# Side-chain changes in a helical minibinder against a DUF3310 protein

The starting design was a 63-residue minibinder of two helices joined by a short loop. It lay against a largely helical surface of its target, a DUF3310 domain-containing protein from Coriobacteriales.

Target sequence: MDQSVDKEIHEPSRVSHPIHYAGDGKVECMDALRSMMAPIKDNLSGTVAYWWGCAFKYLWRWYLKNGLEDLLKARQCLDYLIEDYTSKADHESRG

Starting design: SAERTARFLRELTDISQAMIRDAMALLESDEPTEDAKFEIDARYIGRMAQVIRRFGRELEEAQ

Backbone model:
């Protein structure tokens, strides 16, 4: 029995969620981010984790979403991330 | 240690900046295809994951 005829019907909430086939083995951005960060999340400040998560999201979606705009946003998030950890390193190094 | 964390974050951000440069170049090319996007992902996201996992192992070994 072929259930492929029901695929269109099984995705009635497509407008409320990003386009994806999560049940079909596709890795969603949040799943990838969560998996990558799990071993280190307790050793990062909340601010570092926030900016990295934002940058990663934009790096994940740029091709399917806003293209250059997402890449520029990712670069801005990385700039904030770099500023954050560089500033903390200066405080710890200098006293 | 703070030094280990700073080095990790620098490695991660260096990879991410290189990814952004290659992605921007892809958008300027005549063929921003899904295959080209997968090549960028394979090159950079995999390296990010490796760096993150290495840092996680270093943290576990330091406990």
């Amino acid at each position: 029995m072929d259930q492929s005829v029901d695929k269109e019907i099984h995705e009635p909430s497509r407008v409320s969620h990003p386009i994806h086939y999560a049940g079909d083995g596709k890795v969603e951005c949040m799943d990838a981010l969560r998996s990558m960060m799990a071993p280190i999340k307790d050793n990062l400040s909340g601010t570092v984790a926030y900016w990295w998560g934002c940058a990663f999201k934009y790096l994940w979606r740029w091709y399917l979403k806003n293209g250059l705009e997402d890449l520029l946003k990712a670069r801005q998030c990385l700039d904030y991330l770099i500023e954050d950890y560089t500033s903390k390193a200066d405080h710890e190094s200098r006293g | 240690s703070a030094e280990r964390t700073a080095r990790f974050l620098r490695e991660l951000t260096d990879i991410s900046q290189a990814m952004i440069r290659d992605a921007m170049a892809l958008l300027e090319s005549d063929e921003p295809t899904e295959d080209a996007k997968f090549e960028i992902d394979a090159r950079y996201i995999g390296r990010m994951a490796q760096v993150i996992r290495r840092f996680g192992r270093e943290l576990e070994e330091a406990q």

All structures, and the direction of every change in binding, came from computation and were not checked by experiment.

Binder helix 1 ran along a mostly hydrophobic strip, from target Val48 and Tyr85 past Trp52 and Leu78 to Trp62 and Leu68. The loop and the start of helix 2 met target Tyr63, and the far end of helix 2 covered target Met36, Ile40 and Asn43.

Each mutant was compared with its parent, the best design at that point. Residues belong to the binder unless assigned to the target.

## Arg21Glu + Phe38Arg

Neither Arg21 in helix 1 nor Phe38 in helix 2 had a persistent target contact. The mutant was favored by the calculation and became the parent. The new residues also stayed clear of the target, so contacts did not explain the gain.

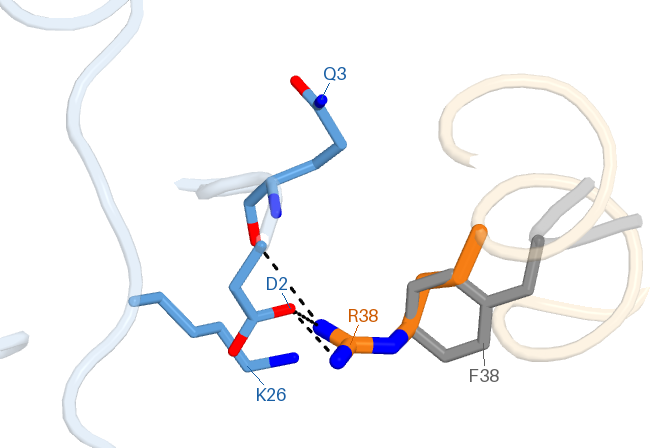
Phe38Arg, with the old side chain in gray, the new one in orange, and target Asp2, Gln3 and Lys26 in blue. Each close-up shows one of several predicted models, with close polar atoms joined by dashes; a bond that most other predictions lack is treated as absent in the text.

## Ser16Asp + Ile20Lys

In the middle of helix 1, Ser16 rested against target Leu78, and Ile20 against target Leu59, Ala74 and Arg75. The calculation strongly disfavored the pair. No reliable binding arrangement emerged, probably because charged groups are costly to bury in a mostly nonpolar site.

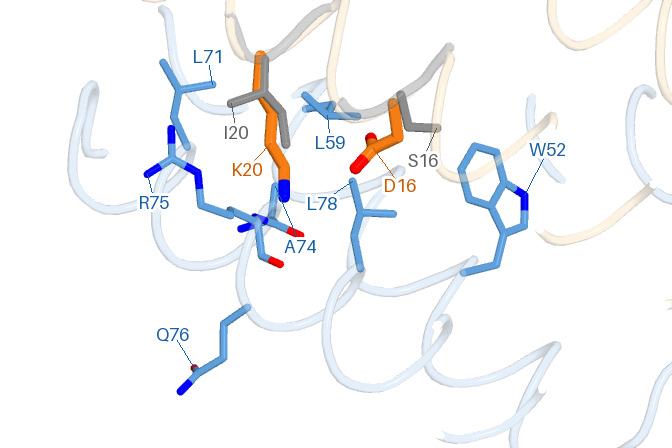
Ser16Asp + Ile20Lys laid onto the parent's pose, near target Leu59, Ala74, Arg75 and Leu78.

## Leu9Ser + Asp41Gln

Leu9 in helix 1 contacted target Val48 and Tyr85, while Asp41 in helix 2 had no regular partner. This mutant was strongly disfavored and could not be placed with confidence. A small, polar serine likely failed to cover the patch that leucine had filled.

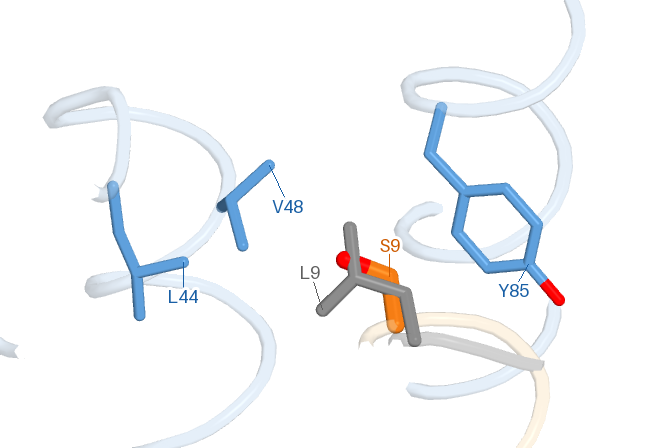
Leu9Ser laid onto the parent's pose, with target Leu44, Val48 and Tyr85.

## Leu9Val + Leu27Met + Glu34Val + Arg38Asn

Leu9 met target Val48 and Tyr85, and Leu27, late in helix 1, met target Trp62, Gly67, Leu68 and Leu71. In helix 2, Glu34 lay against target Tyr63 and hydrogen-bonded to it through its backbone, while Arg38 was free. The combination was disfavored by a wide margin, and its position on the target was uncertain. Reshaping the packing at both ends of helix 1 may have been responsible, although no change was isolated.

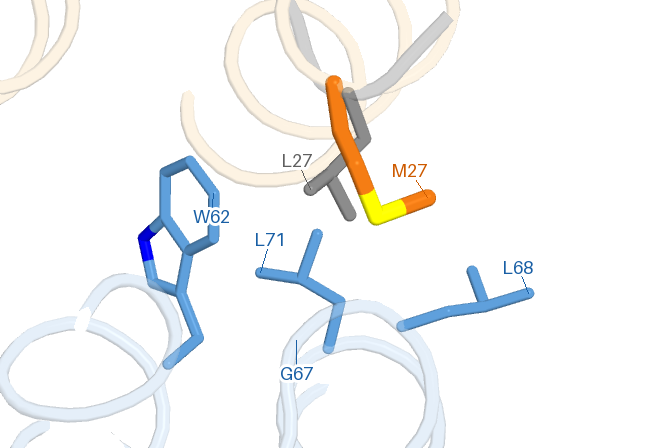
Leu27Met overlaid on the parent's pose, with target Trp62, Gly67, Leu68 and Leu71.

## Ser16Ala + Thr33Ser

Ser16 touched target Leu78, and Thr33 in the loop grazed target Tyr63. The calculation favored this mutant, and both changes were carried forward. Ala16 reached target Trp52 as well as Leu78, while Ser33 kept the glancing contact. Lys37 gained a hydrogen bond to the backbone of target Leu59 and Met48 reached target Met36, although Pro32 lost its backbone bond to target Tyr63. Alanine, being nonpolar and helix-forming, plausibly suited position 16 better than serine.

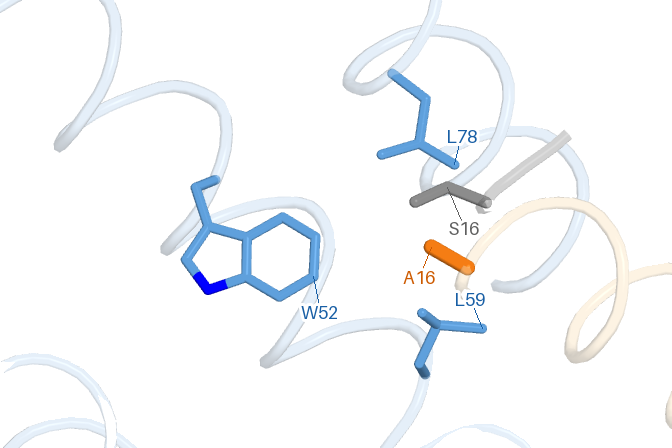
Ser16Ala with target Trp52, Leu59 and Leu78.

## Pro32Asn + Ile52Val

Pro32 in the loop brushed target Tyr63, and Ile52 in helix 2 sat against target Met36, Met37 and Ile40. The pair was heavily disfavored. Asn32 had no lasting contact, and Val52 fell short of target Met37. Glu34 no longer rested on target Tyr63, and Lys37 lost its hydrogen bonds to the backbone of target Leu59 and Trp60. A looser loop and thinner packing could both have contributed.

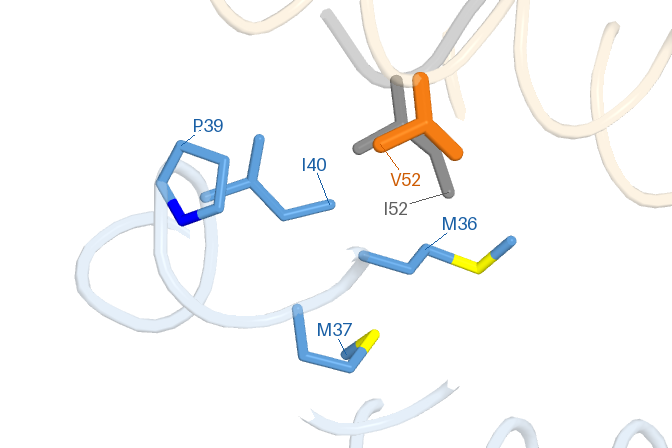
Ile52Val with target Met36, Met37, Pro39 and Ile40.

## Ala42Lys + Ile45Lys

Midway along helix 2, Ala42 had no stable contact and Ile45 lay on target Trp60. The mutant was disfavored by the calculation. Lys45 still touched target Trp60 and bonded to its backbone, and packing was added elsewhere on target Trp62 and Leu71. However, Leu27 lost target Leu71, Glu34 lost target Tyr63, and Lys37 lost its bond to target Leu59. The new contacts apparently did not repay these losses and the cost of placing charge against an aromatic surface.

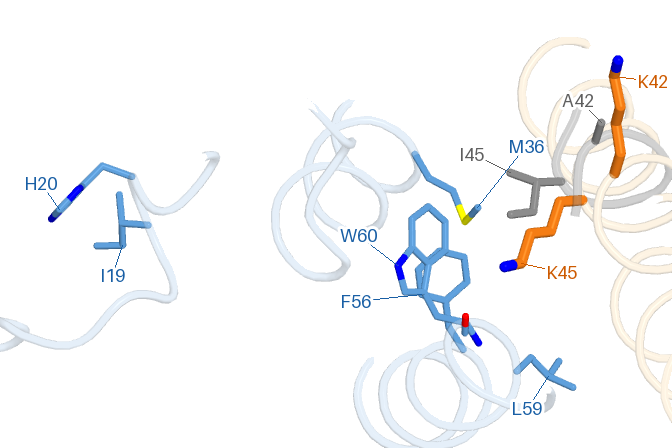
Ala42Lys + Ile45Lys near target His20, Phe56, Leu59 and Trp60.

## Glu34Leu + Lys37Tyr

At the start of helix 2, Glu34 touched target Tyr63. Lys37 lay along target Trp62 and Tyr63 and bonded to the backbone of target Leu59 and Trp60. The calculation disfavored the changes. Both new residues kept the aromatic contacts, but the hydrogen bonds disappeared, Ile45 left target Trp60, and Met48 left target Met36. Tyrosine probably could not replace the lysine amino group as a donor to backbone carbonyls.

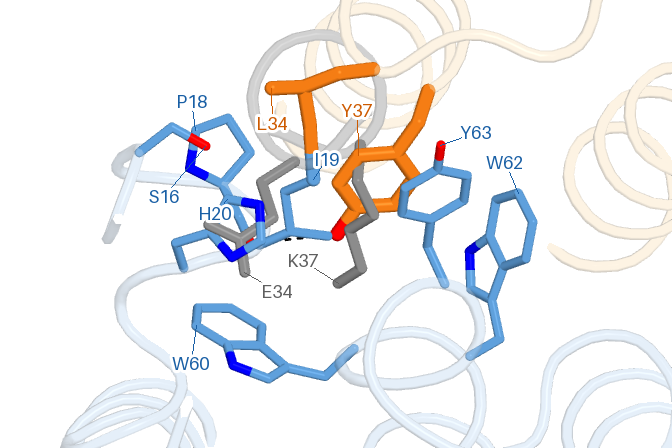
Glu34Leu + Lys37Tyr with target Trp60, Trp62 and Tyr63.

## Leu12Ile + Leu59Val

Leu12 in helix 1 contacted target Trp52, and binder Leu59, late in helix 2, contacted target Ile40 and Asn43. This pair proved strongly disfavored. Ile12 retained its partner, but Val59 kept only target Asn43, and Lys37 lost its bond to target Leu59. The β-branched replacements may have fitted the helices and the surface less well than leucine.

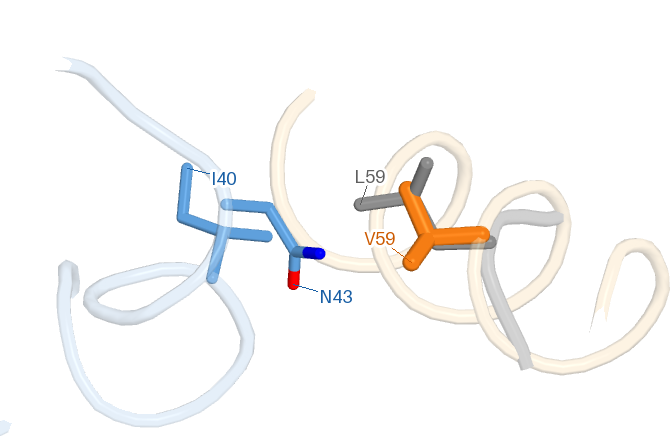
Leu59Val with target Ile40 and Asn43.

## Phe8Ser + Leu12Asn + Leu27Ala + Gly46Asn

Along helix 1, Phe8 covered target Ile40, Leu12 met target Trp52, and Leu27 occupied the patch around target Trp62 and Leu68. Gly46 in helix 2 had no consistent contact. The calculation strongly disfavored the set and gave no dependable pose. Removing so much hydrophobic bulk from helix 1 was the likely cause.

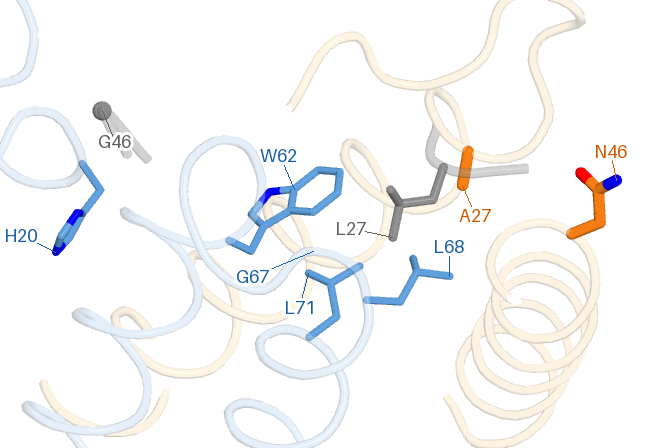
Leu27Ala + Gly46Asn with target His20, Trp62, Leu68 and Leu71.

## Met24Arg + Lys37Arg

Met24 in helix 1 spanned target Leu68, Leu71, Leu72 and Arg75, and Lys37 bonded to the target backbone beside target Trp62 and Tyr63. The mutant was heavily disfavored. Arg24 kept only target Leu68, and Arg37 merely skimmed target Tyr63. Glu34, Ile45 and Met48 also lost contacts, although Asp41 gained a hydrogen bond to target Trp62. Arginine seemed too polar for the leucine cluster and perhaps too bulky for the lysine site.

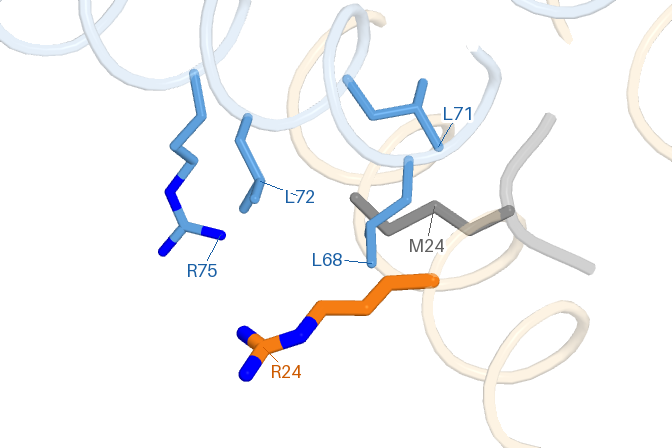
Met24Arg with target Leu68, Leu71, Leu72 and Arg75.

## Ala23Ile + Ser33Tyr + Ala42Asn + Met48Leu

Ala23 in helix 1 sat against target Trp62 and Leu71, and Ser33 in the loop grazed target Tyr63. In helix 2, Ala42 was free and Met48 bridged target Met36 and Trp52. These changes were strongly disfavored, leaving no well-defined complex. Crowding by isoleucine at position 23 was one possible reason, but it could not be separated from the other changes.

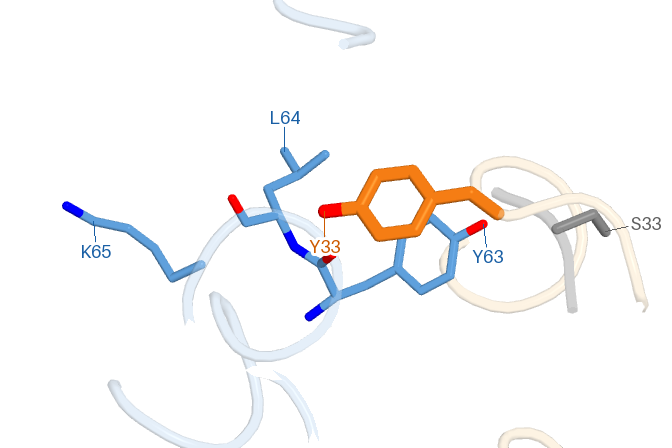
Ser33Tyr laid onto the parent's pose, with target Tyr63, Leu64 and Lys65.

## Arg10His + Glu34Pro + Lys37Ala + Phe55Met

Arg10 in helix 1 lightly touched target Tyr85. In helix 2, Glu34 met target Tyr63, Lys37 bonded to the backbone of target Leu59 and Trp60, and Phe55 covered target Ile40. The calculation disfavored this mutant by a large margin. The new residues kept their packing partners, but the lysine's bonds were gone and the binder shifted. It gained contacts with target Asn43, Leu44 and Trp62, while Met48, Ile52 and Leu59 each lost packing. Losing the lysine anchor may have contributed to the slip.

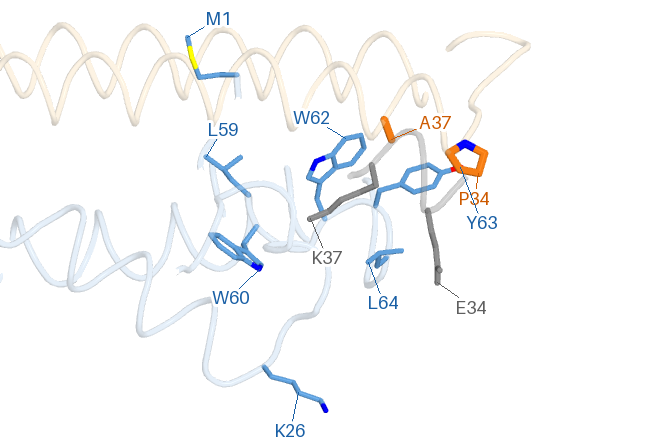
Glu34Pro + Lys37Ala with target Leu59, Trp60, Trp62 and Tyr63.

## Leu12Ala + Arg38Ser

Leu12 lay against target Trp52, whereas Arg38 had no persistent partner. The pair was strongly disfavored by the calculation. Ala12 still touched the tryptophan, Ser38 remained free, and Lys37 lost its bond to target Leu59. The contacts explained little of so large an effect, although alanine presumably buried less of the ring.

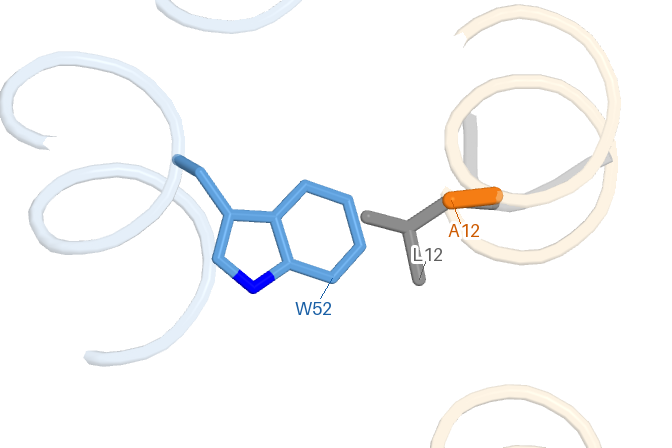
Leu12Ala with target Trp52.

## Thr13Val + Glu34Leu + Ala49Asn + Gly56Ala

Thr13 in helix 1 contacted target Leu81 and Ile82. In helix 2, Glu34 met target Tyr63, Ala49 brushed target Met36, and Gly56 skimmed target Pro39 and Ile40. The combination was favored by the calculation and became the parent.

Val13 added target Leu78, Leu34 kept target Tyr63 and bonded to it through its backbone, and Ala56 settled against target Pro39. Asn49 only grazed target His20 and Met36, while Ala6 gained target Tyr85. Better nonpolar packing from modest changes in size was a plausible reason, though no single change could be credited.

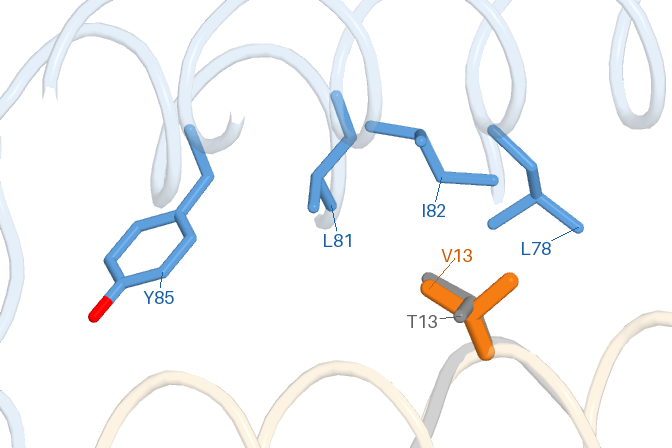
Thr13Val with target Leu78, Leu81, Ile82 and Tyr85.

## Lys37Tyr + Ile45Thr

Lys37 held its bonds to the target backbone beside target Trp62 and Tyr63, and Ile45 now lay on target Phe56 and Trp60. The calculation heavily disfavored the mutant. The binder adopted a different pose, in which Tyr37 met target Gly46, Thr47, Tyr50 and Trp51 and hydrogen-bonded to that threonine. Thr45 had no stable contact. Helix 2 had probably lost the side chains that held it at the original site.

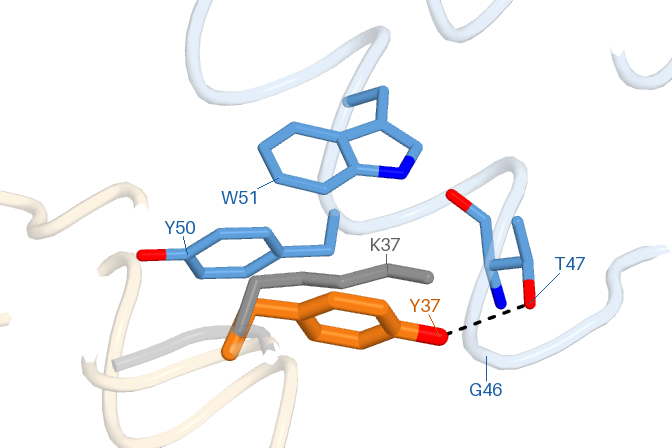
Lys37Tyr, with the parent laid onto the mutant's pose, near target Gly46, Thr47, Tyr50 and Trp51.

## Leu9Glu + Ala23Gly + Ile52Val + Leu59Thr

In helix 1, Leu9 touched target Val48 and Tyr85, and Ala23 touched target Trp62 and Leu71. In helix 2, Ile52 met target Met36 and Ile40, and Leu59 met target Asn43. The set was strongly disfavored, and its placement was unresolved. A charge at position 9, a flexible glycine and smaller side chains on helix 2 likely eroded packing together.

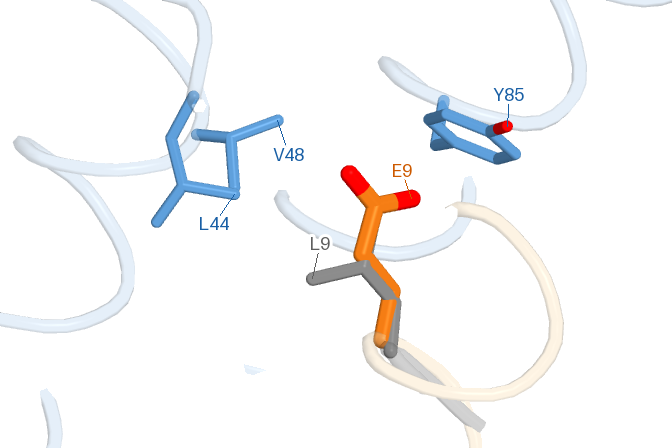
Leu9Glu overlaid on the parent's pose, with target Leu44, Val48 and Tyr85.

## Ile20Pro + Arg38Met

Ile20 sat against target Leu59, Ala74 and Arg75, and in this parent Arg38 reached target Gly23 and Asp24. The calculation strongly disfavored the pair and found no trustworthy arrangement. Proline, which lacks a backbone amide hydrogen, probably distorted helix 1 at the center of the interface.

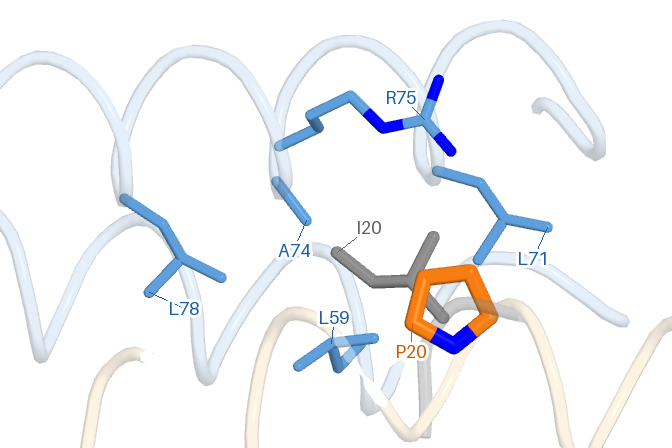
Ile20Pro laid onto the parent's pose, with target Leu59, Ala74, Arg75 and Leu78.

## The resulting design

The best design carried Thr13Val + Ser16Ala + Arg21Glu + Thr33Ser + Glu34Leu + Phe38Arg + Ala49Asn + Gly56Ala. The calculation strongly favored it over the starting design, and its interface was predicted with confidence.

Final sequence: SAERTARFLRELVDIAQAMIEDAMALLESDEPSLDAKREIDARYIGRMNQVIRRFARELEEAQ

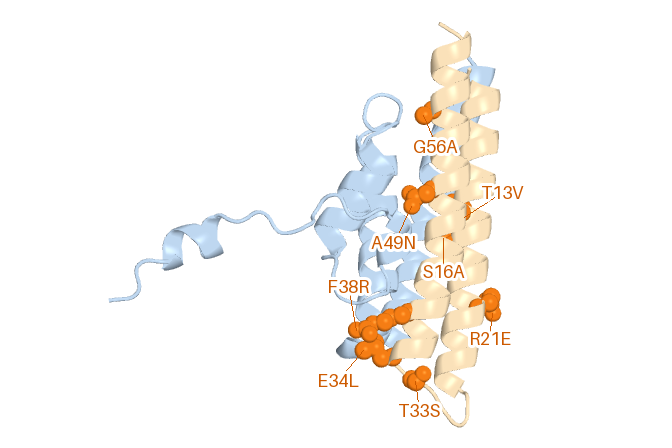
The final complex, with the target in pale blue, the binder in pale orange, and side chains that differ from the start as orange spheres.

## What the target wants from a binder

The predictions favored a continuous nonpolar face on helix 1. Phe8, Leu9, Leu12, Ile20, Met24 and Leu27 supplied the bulk, with alanine at positions 16 and 23 beside target Trp52 and Trp62. Favored mutants replaced the hydroxyl-bearing residues at positions 13 and 16 with nonpolar ones of similar size, always alongside other changes.

On helix 2, the predictions favored lysine at position 37, where it could lie along target Trp62 and Tyr63 and bond to the target backbone. Every mutant that replaced it was disfavored. Hydrophobic residues at positions 34, 45, 48, 52, 55 and 59, with alanine at 56, completed the face.

Disfavored mutants typically put charged or polar groups on the nonpolar face, shrank or reshaped its leucines and isoleucines, or introduced proline into a helix. Because changes were always made in groups, these preferences remained inferences about predicted binding.